Designing a minibinder against an archaeal RNA-binding protein

The target is an RNA-binding protein from Candidatus Thermoplasmatota, or possibly one domain of it.

Target sequence: MALKRRHPVRHKDIAPVIEQLQETLGCTIAHQHRAESAEWEGQEVILLNGRLDIVMLEDQAFLALSGINKHRPTRRQVTVDRGAVPHVLNGADVMAPGITDADPAIQEGDLVWVRNPEGTGIAVGRALLSGPEMVAGSKGKAVKSLHHLGDDLWNLAQELKS

Starting binder sequence: SSSSDGSFGLTSSREKNSDGTYTYYFTSASGYKIKATSTKVDNEKGYDYRDEYVVEKDGKTRKFTKYASIESDEKILKLMASVIVDQLEDE

This is the structural model for those sequences.
């Protein structure tokens, strides 16, 4: 699938979104000078220096996994055990028993990123529980998966690099 | 080009080892060459597999290690190799 309506955006128009993401995720997002907006499959995406970094997920801006693994956020992480990793890589929601650690500041409804035990981002989703509830939880869904490594959005990000 | 072909921007091949395991080789368009293995190991938690990625470009070699509860197949190794290359290209 190709990008639609790809166009430059002024730094002053994107800066508030970038600043919010940097504060929310505890990271520095470089290359803001060459920002572009586009649409992919009905979702707005923002490219920084020709690379896919930001995606609108359920009307909220967040880093795509290509941006997460580049900018290495320090907040909003959810860590899963090794047994959960294959399921997450297939797009499964994250179940509370599969979570070994979570940012204690996460609140229900937050966008979060899911990582394997080594710290690699493997999915992005919406928290269905707070961070403490995820770690304490013995059953049920904890994160609704919205984007995962190897999905069509990830593949788009790889194609844009070439 | 197809977005669903499972290449993740890498070409691949494999060699069967004498013990029946495989060594995988990936190459990126940017010139990274990756040798990847998934090897059974004993550890305190019963984590059974160590995935090693030996990455070479321009005579320089770097190693990356990931762990798995089951032997990683070509798709998983290739996907993780693509993440590693992505990070190295951004350095």

All structures and binding outcomes here are computed predictions, not laboratory measurements.

The first variant makes the change D90E in the starting design, and computed binding goes down. Asp90, on the binder's helix, forms a salt bridge with the target's Arg51 and rests against its Lys70. Glutamate keeps the charge but is one carbon longer, so reach may matter here. The variant has no reliable pose in which to check this.

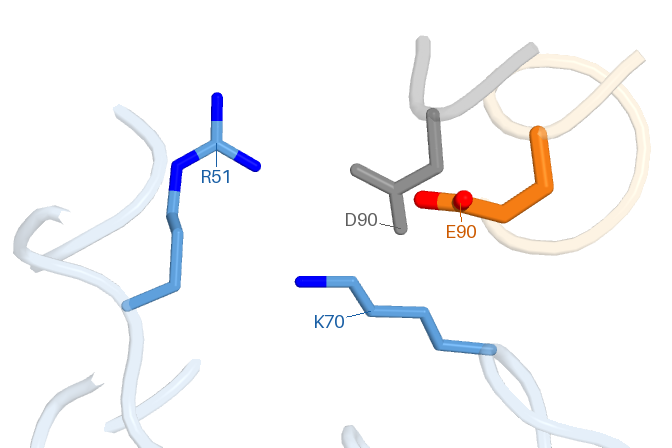
D90E beside the target's Arg51 and Lys70, with the old side chain in gray, the new one in orange and target residues in blue. Each close-up shows one of several predicted models, with close polar atoms joined by dashes; the text counts only contacts that most of the models share.

S3R is predicted to be harmful. The binder's Ser3 sits in a loop and makes a backbone hydrogen bond to the target's Asn155. Arginine could in principle keep that bond, so the old contact does not explain the loss, and the new pose is uncertain.

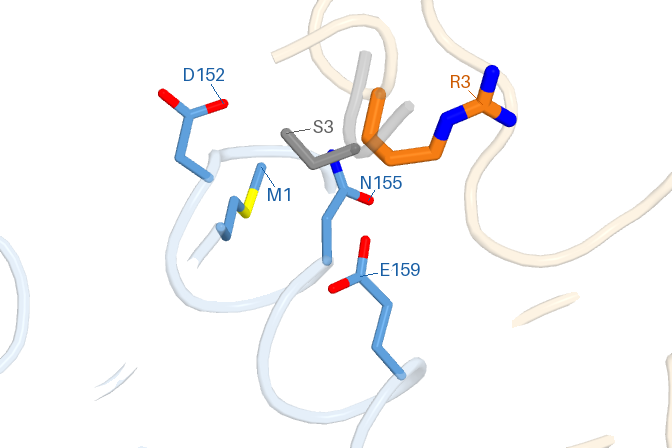
S3R with the target's Met1, Asp152, Asn155 and Glu159.

With E89S, computed binding falls. Glu89 on the binder's helix pairs with the target's Lys161. Serine is short and neutral, so losing that salt bridge is the likely cost, although no dependable pose emerges.

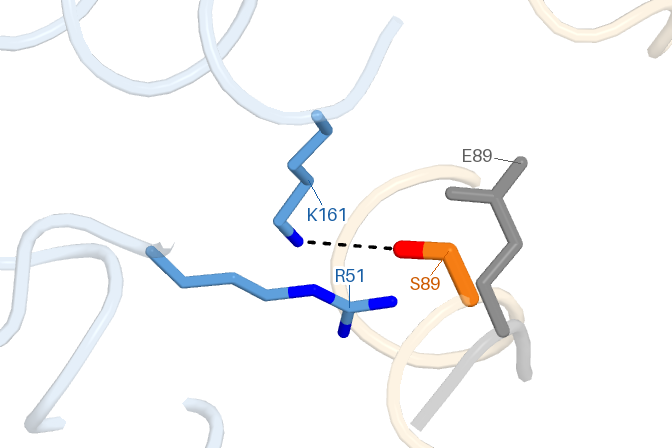
E89S with the target's Arg51 and Lys161.

L79F is predicted to be very harmful. Leu79, also on the binder's helix, lies against the target's Leu149, Gly150 and Trp154. Phenylalanine is hydrophobic too, but its broad, rigid ring may not fit the same space. The model cannot place this variant with confidence.

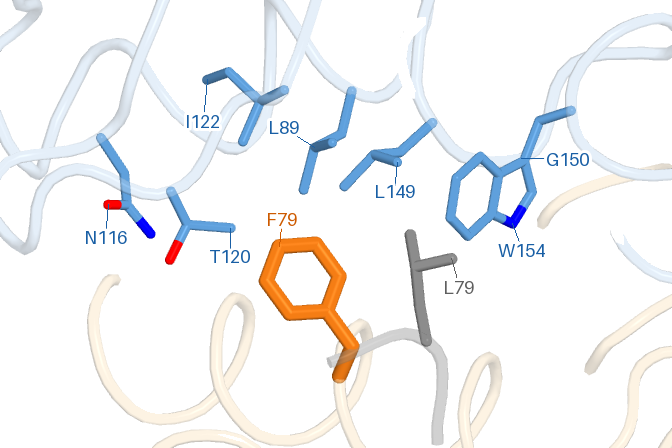
L79F among target residues including Leu149, Gly150 and Trp154.

Combining S3G, Y47F and M80V sends computed binding sharply down. In the starting binder, Ser3 bonds to the target's Asn155, the loop residue Tyr47 leans on its Arg82, and Met80 on the helix meets its Leu89. Each change trims a side chain, but no clear pose results and the blame cannot be divided.

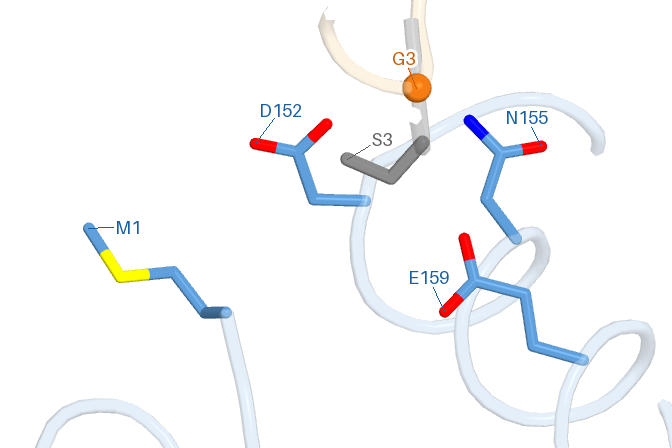
S3G, with the variant laid onto the earlier design's pose, near the target's Met1, Asp152, Asn155 and Glu159.

A29K is predicted to be helpful, and it replaces the starting design as the running best. Ala29, in a binder loop, has no lasting contact with the target, and the lysine only grazes the target's Ser162. So faint a contact does not account for the gain.

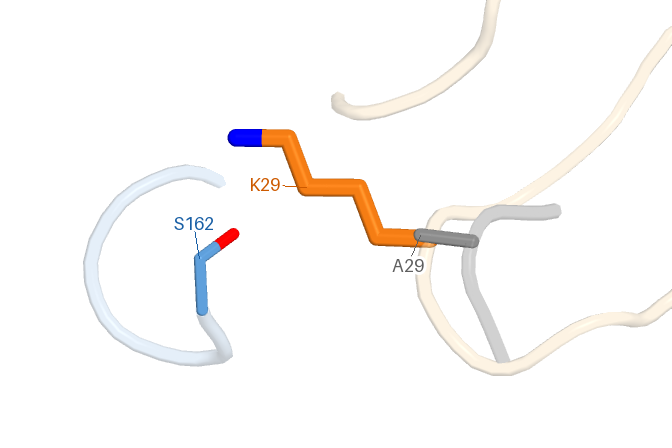
A29K near the target's Ser162.

On this new background, D86L lowers computed binding steeply. Asp86 on the binder's helix forms salt bridges with the target's Arg51 and Lys161 and touches its Trp154. Leucine offers those charged neighbors neither a charge nor a hydrogen bond, a plausible reason why no convincing pose is found.

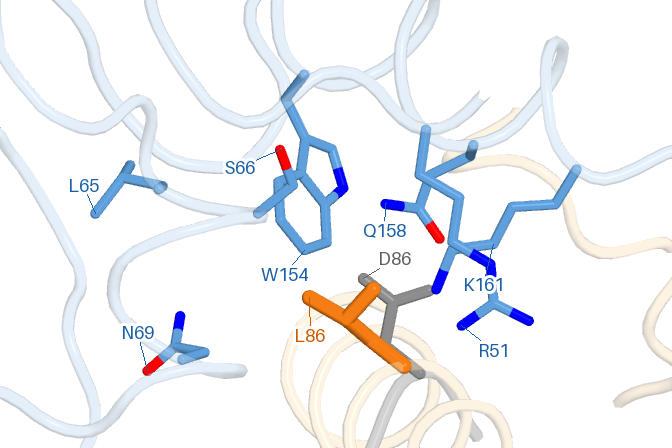
D86L among target residues including Arg51, Trp154 and Lys161.

S2N, F8Q and L79S together are predicted to be very harmful. The binder's Ser2 makes no steady contact, but its loop residue Phe8 covers the target's Gly150 and Asn155, and Leu79 sits on the adjoining Leu149, Gly150 and Trp154 patch. Making both hydrophobic side chains polar probably weakens this packing, though the pose is unreliable and no change is isolated.

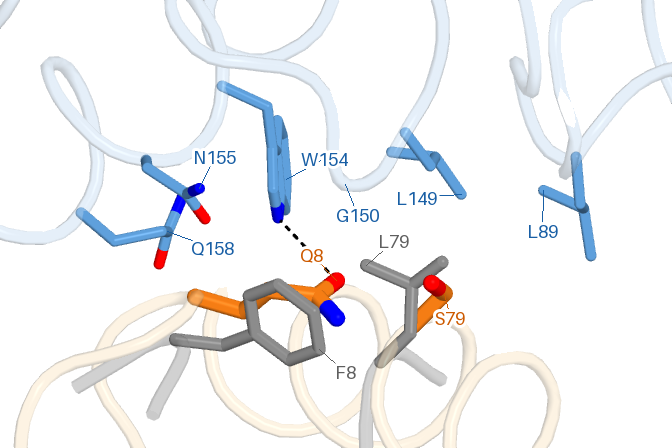
F8Q and L79S with target residues including Leu149, Gly150, Trp154 and Asn155.

Computed binding goes down with K66E. Lys66, on a binder strand, hydrogen bonds to the target's Thr120. The glutamate bonds to the target's Asn116 instead and presses against its Glu118, where repulsion between like charges may outweigh the new bond. Elsewhere, the binder's Tyr47 gains contact with the target's Arg82, while Met80 loses the target's Leu89.

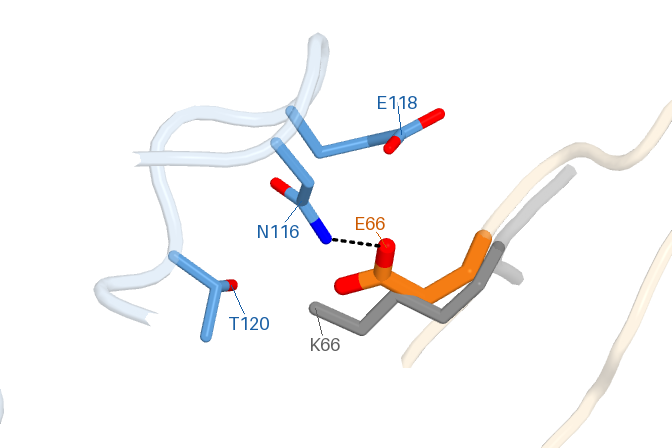
K66E with the target's Asn116, Glu118 and Thr120.

I76R is predicted to be harmful. Ile76 on the binder's helix rests on the target's Leu89. The arginine lies against the target's Pro86 instead, and the binder's Met80 also loses touch with that leucine. This nonpolar surface seems better served by a hydrophobic side chain than a charged one.

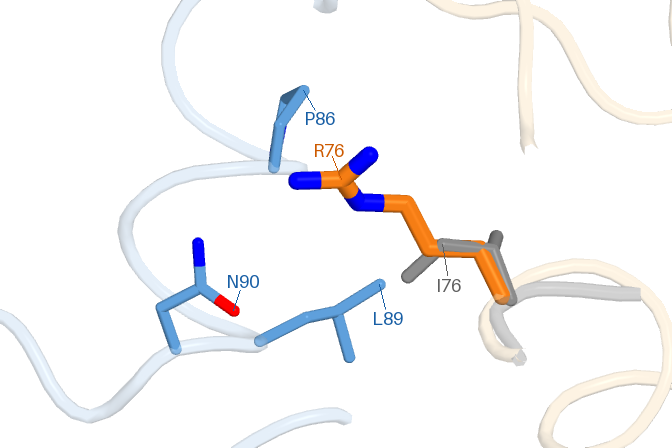
I76R with the target's Pro86, Leu89 and Asn90.

V85D brings a large fall in computed binding and leaves the pose in doubt. The binder's Val85 only brushes the target's Lys161, so its contacts explain little. Aspartate might seem a natural partner for lysine, but it forms helices poorly and could disturb the binder's own structure.

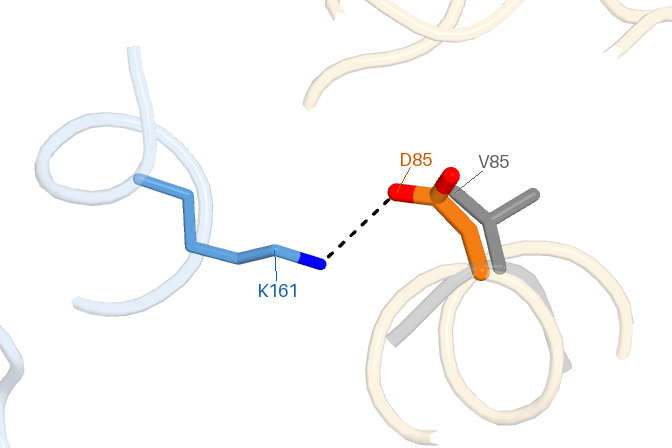
V85D near the target's Lys161.

K66F raises computed binding greatly and becomes the running best, with Lys29 retained. The binder gives up the hydrogen bond from Lys66 to the target's Thr120, and the new ring lies against the target's Glu118. Glutamate has nonpolar carbons beneath its charged tip, and a ring can plausibly cover them without the repulsion suspected for K66E. The binder's Met80 loses the target's Leu89 in both variants, so that loss does not explain their opposite outcomes.

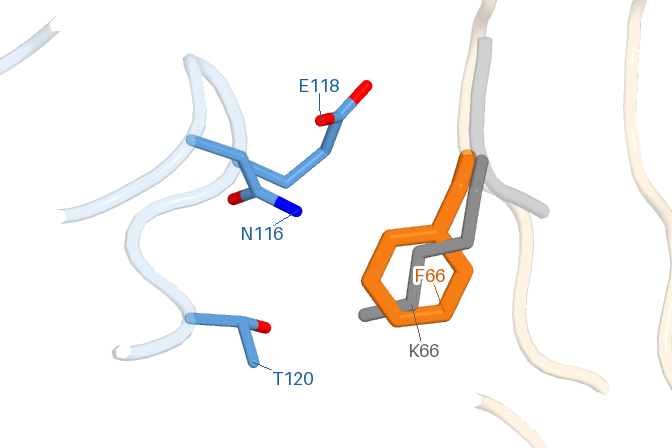
K66F with the target's Asn116, Glu118 and Thr120.

D86N is predicted to be harmless, with computed binding about level, and the running best keeps Asp86. The salt bridges to the target's Arg51 and Lys161 give way to hydrogen bonds with its Gln158 and Lys161. The binder's Ser69 and Gln87 also lose some packing. Read alongside D86L, this suggests that the position needs a polar group more than a negative charge.

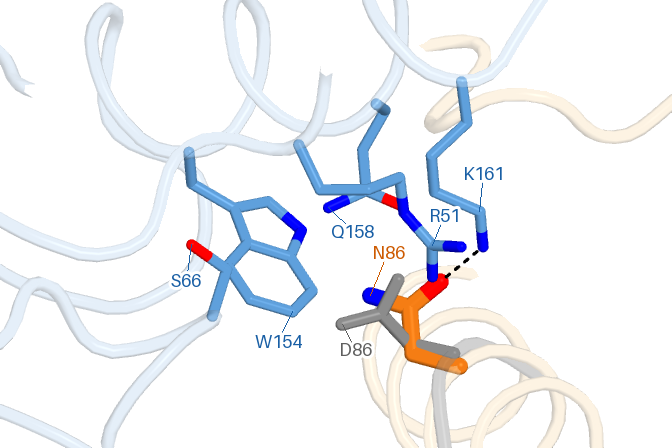
D86N with target residues including Arg51, Gln158 and Lys161.

Under K29D, F66E and S82T together, computed binding drops a long way. Asp29 loses the faint touch with the target's Ser162, and Glu66 again bonds to the target's Asn116 while sitting close to the like charge of its Glu118. On the binder's helix, Ser82 hydrogen bonds to the target's Trp154, whereas threonine only packs against that residue and Gln158. The binder's Asp86 also loses its bridge to the target's Arg51, though new hydrogen bonds appear elsewhere. Earlier variants make F66E a strong suspect, but it may not act alone.

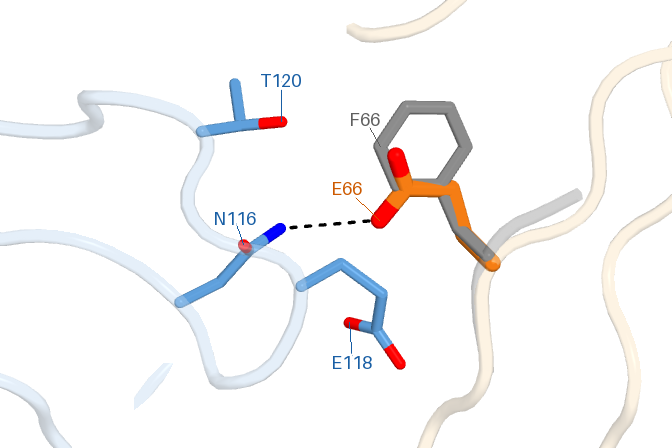
F66E with the target's Asn116, Glu118 and Thr120.

The trio Y67N, A68T and E89D is predicted to be very harmful. Tyr67, on a binder strand, makes backbone hydrogen bonds to the target's Arg82 and Glu118 and packs against that arginine. Asparagine hardly reaches either, and position 68 stays marginal as threonine. The binder's Asp89 keeps the bridge to the target's Lys161, but Asp86 loses the target's Arg51 and Ser69 loses its Arg82. Losing the tyrosine's anchoring is a likely contributor, although it is not tested alone.

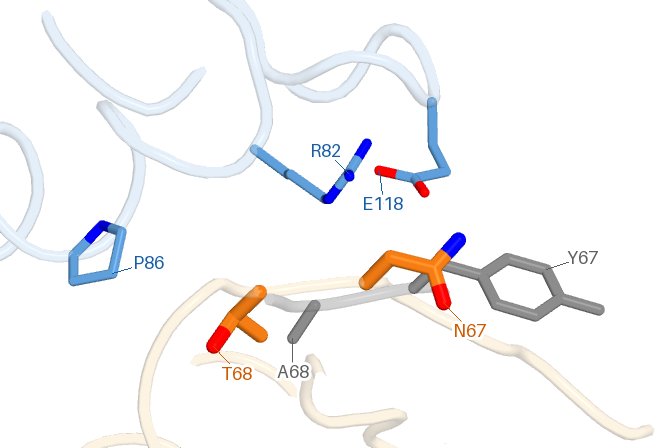
Y67N and A68T with the target's Arg82, Pro86 and Glu118.

S69Y takes computed binding far down. Ser69, in a binder loop, touches the target's Arg82, and tyrosine extends that contact to its Gly83. However, the binder's Tyr67 stops packing on the arginine, while Tyr47 starts to. The bulky newcomer may be displacing a more useful contact.

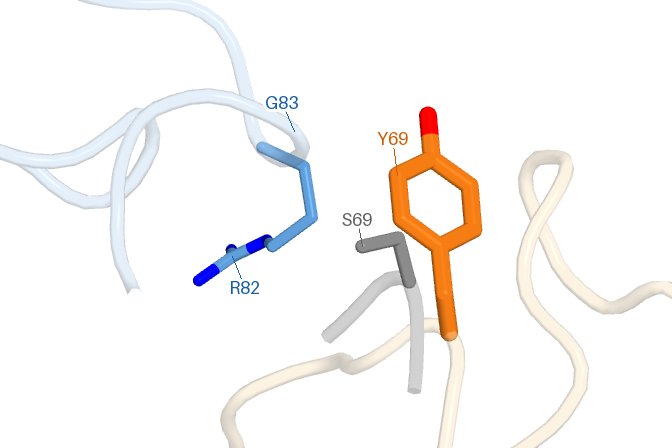
S69Y with the target's Arg82 and Gly83.

With F8M, S69D and M80F, computed binding goes up, and this variant becomes the running best. Met8 keeps the phenylalanine's contact with the target's Trp154 and trades its Gly150 and Asn155 for Gln158. Asp69 stays against the target's Arg82 and adds a hydrogen bond to the backbone of its Gly83. Met80 only skims the target in the previous running best, whereas Phe80 settles against the target's Val85, Leu89, Thr120 and Ile122. The binder's Leu79 shifts from the target's Gly150 and Trp154 toward its Leu89, and Lys75 gains a hydrogen bond to the target's Asn90. Filling a largely hydrophobic hollow with Phe80 is an attractive explanation, but the three changes share the credit.

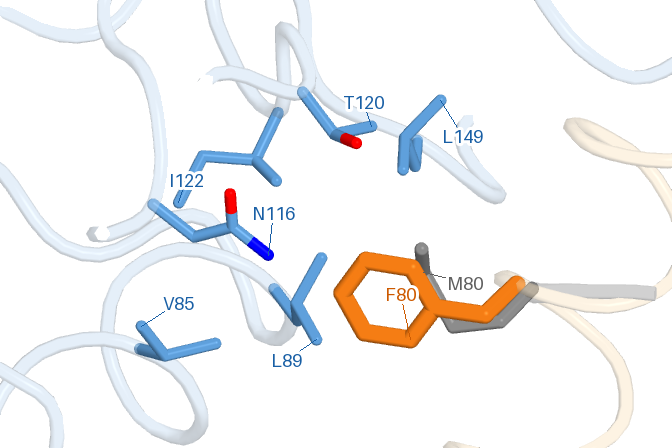
M80F with the target's Val85, Leu89, Asn116, Thr120, Ile122 and Leu149.

This last variant is the best overall. It carries F8M, A29K, K66F, S69D and M80F, has a confidently modelled interface, and is predicted to bind far better than the starting design.

Final binder sequence: SSSSDGSMGLTSSREKNSDGTYTYYFTSKSGYKIKATSTKVDNEKGYDYRDEYVVEKDGKTRKFTFYADIESDEKILKLFASVIVDQLEDE

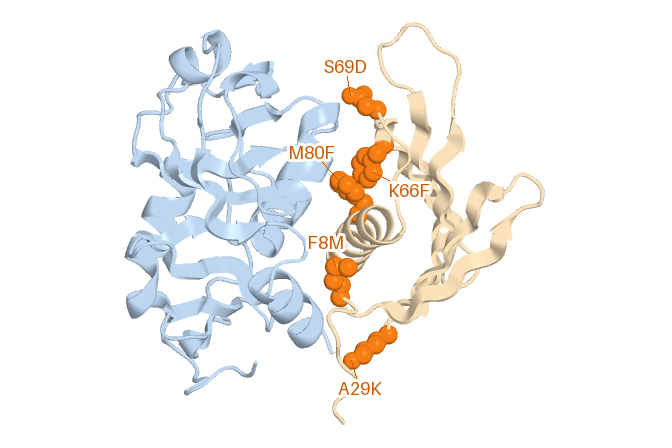
The whole final complex, with the target in pale blue, the binder in pale orange and the side chains that differ from the start as orange spheres.

For this target, the predictions favor a helix with a hydrophobic face, formed here by Ile76, Leu79, Phe80 and Val83, covering the target's Val85, Pro86, Leu89, Ile122, Leu149 and Trp154. Toward the end of that helix they favor polar side chains facing the target's Arg51 and Lys161: aspartate or asparagine at binder position 86, an acid at 89, and aspartate rather than glutamate at 90.

On the binder's strand, they favor phenylalanine at 66 against the target's Glu118, with Tyr67 and a small polar residue at 69 against the target's Arg82. Lysine at binder position 29 is also favored, for unclear reasons. The binder changes they warn against are glutamate at 66, tyrosine at 69, arginine at 3 or 76, phenylalanine at 79, aspartate at 85, leucine at 86 and serine at 89.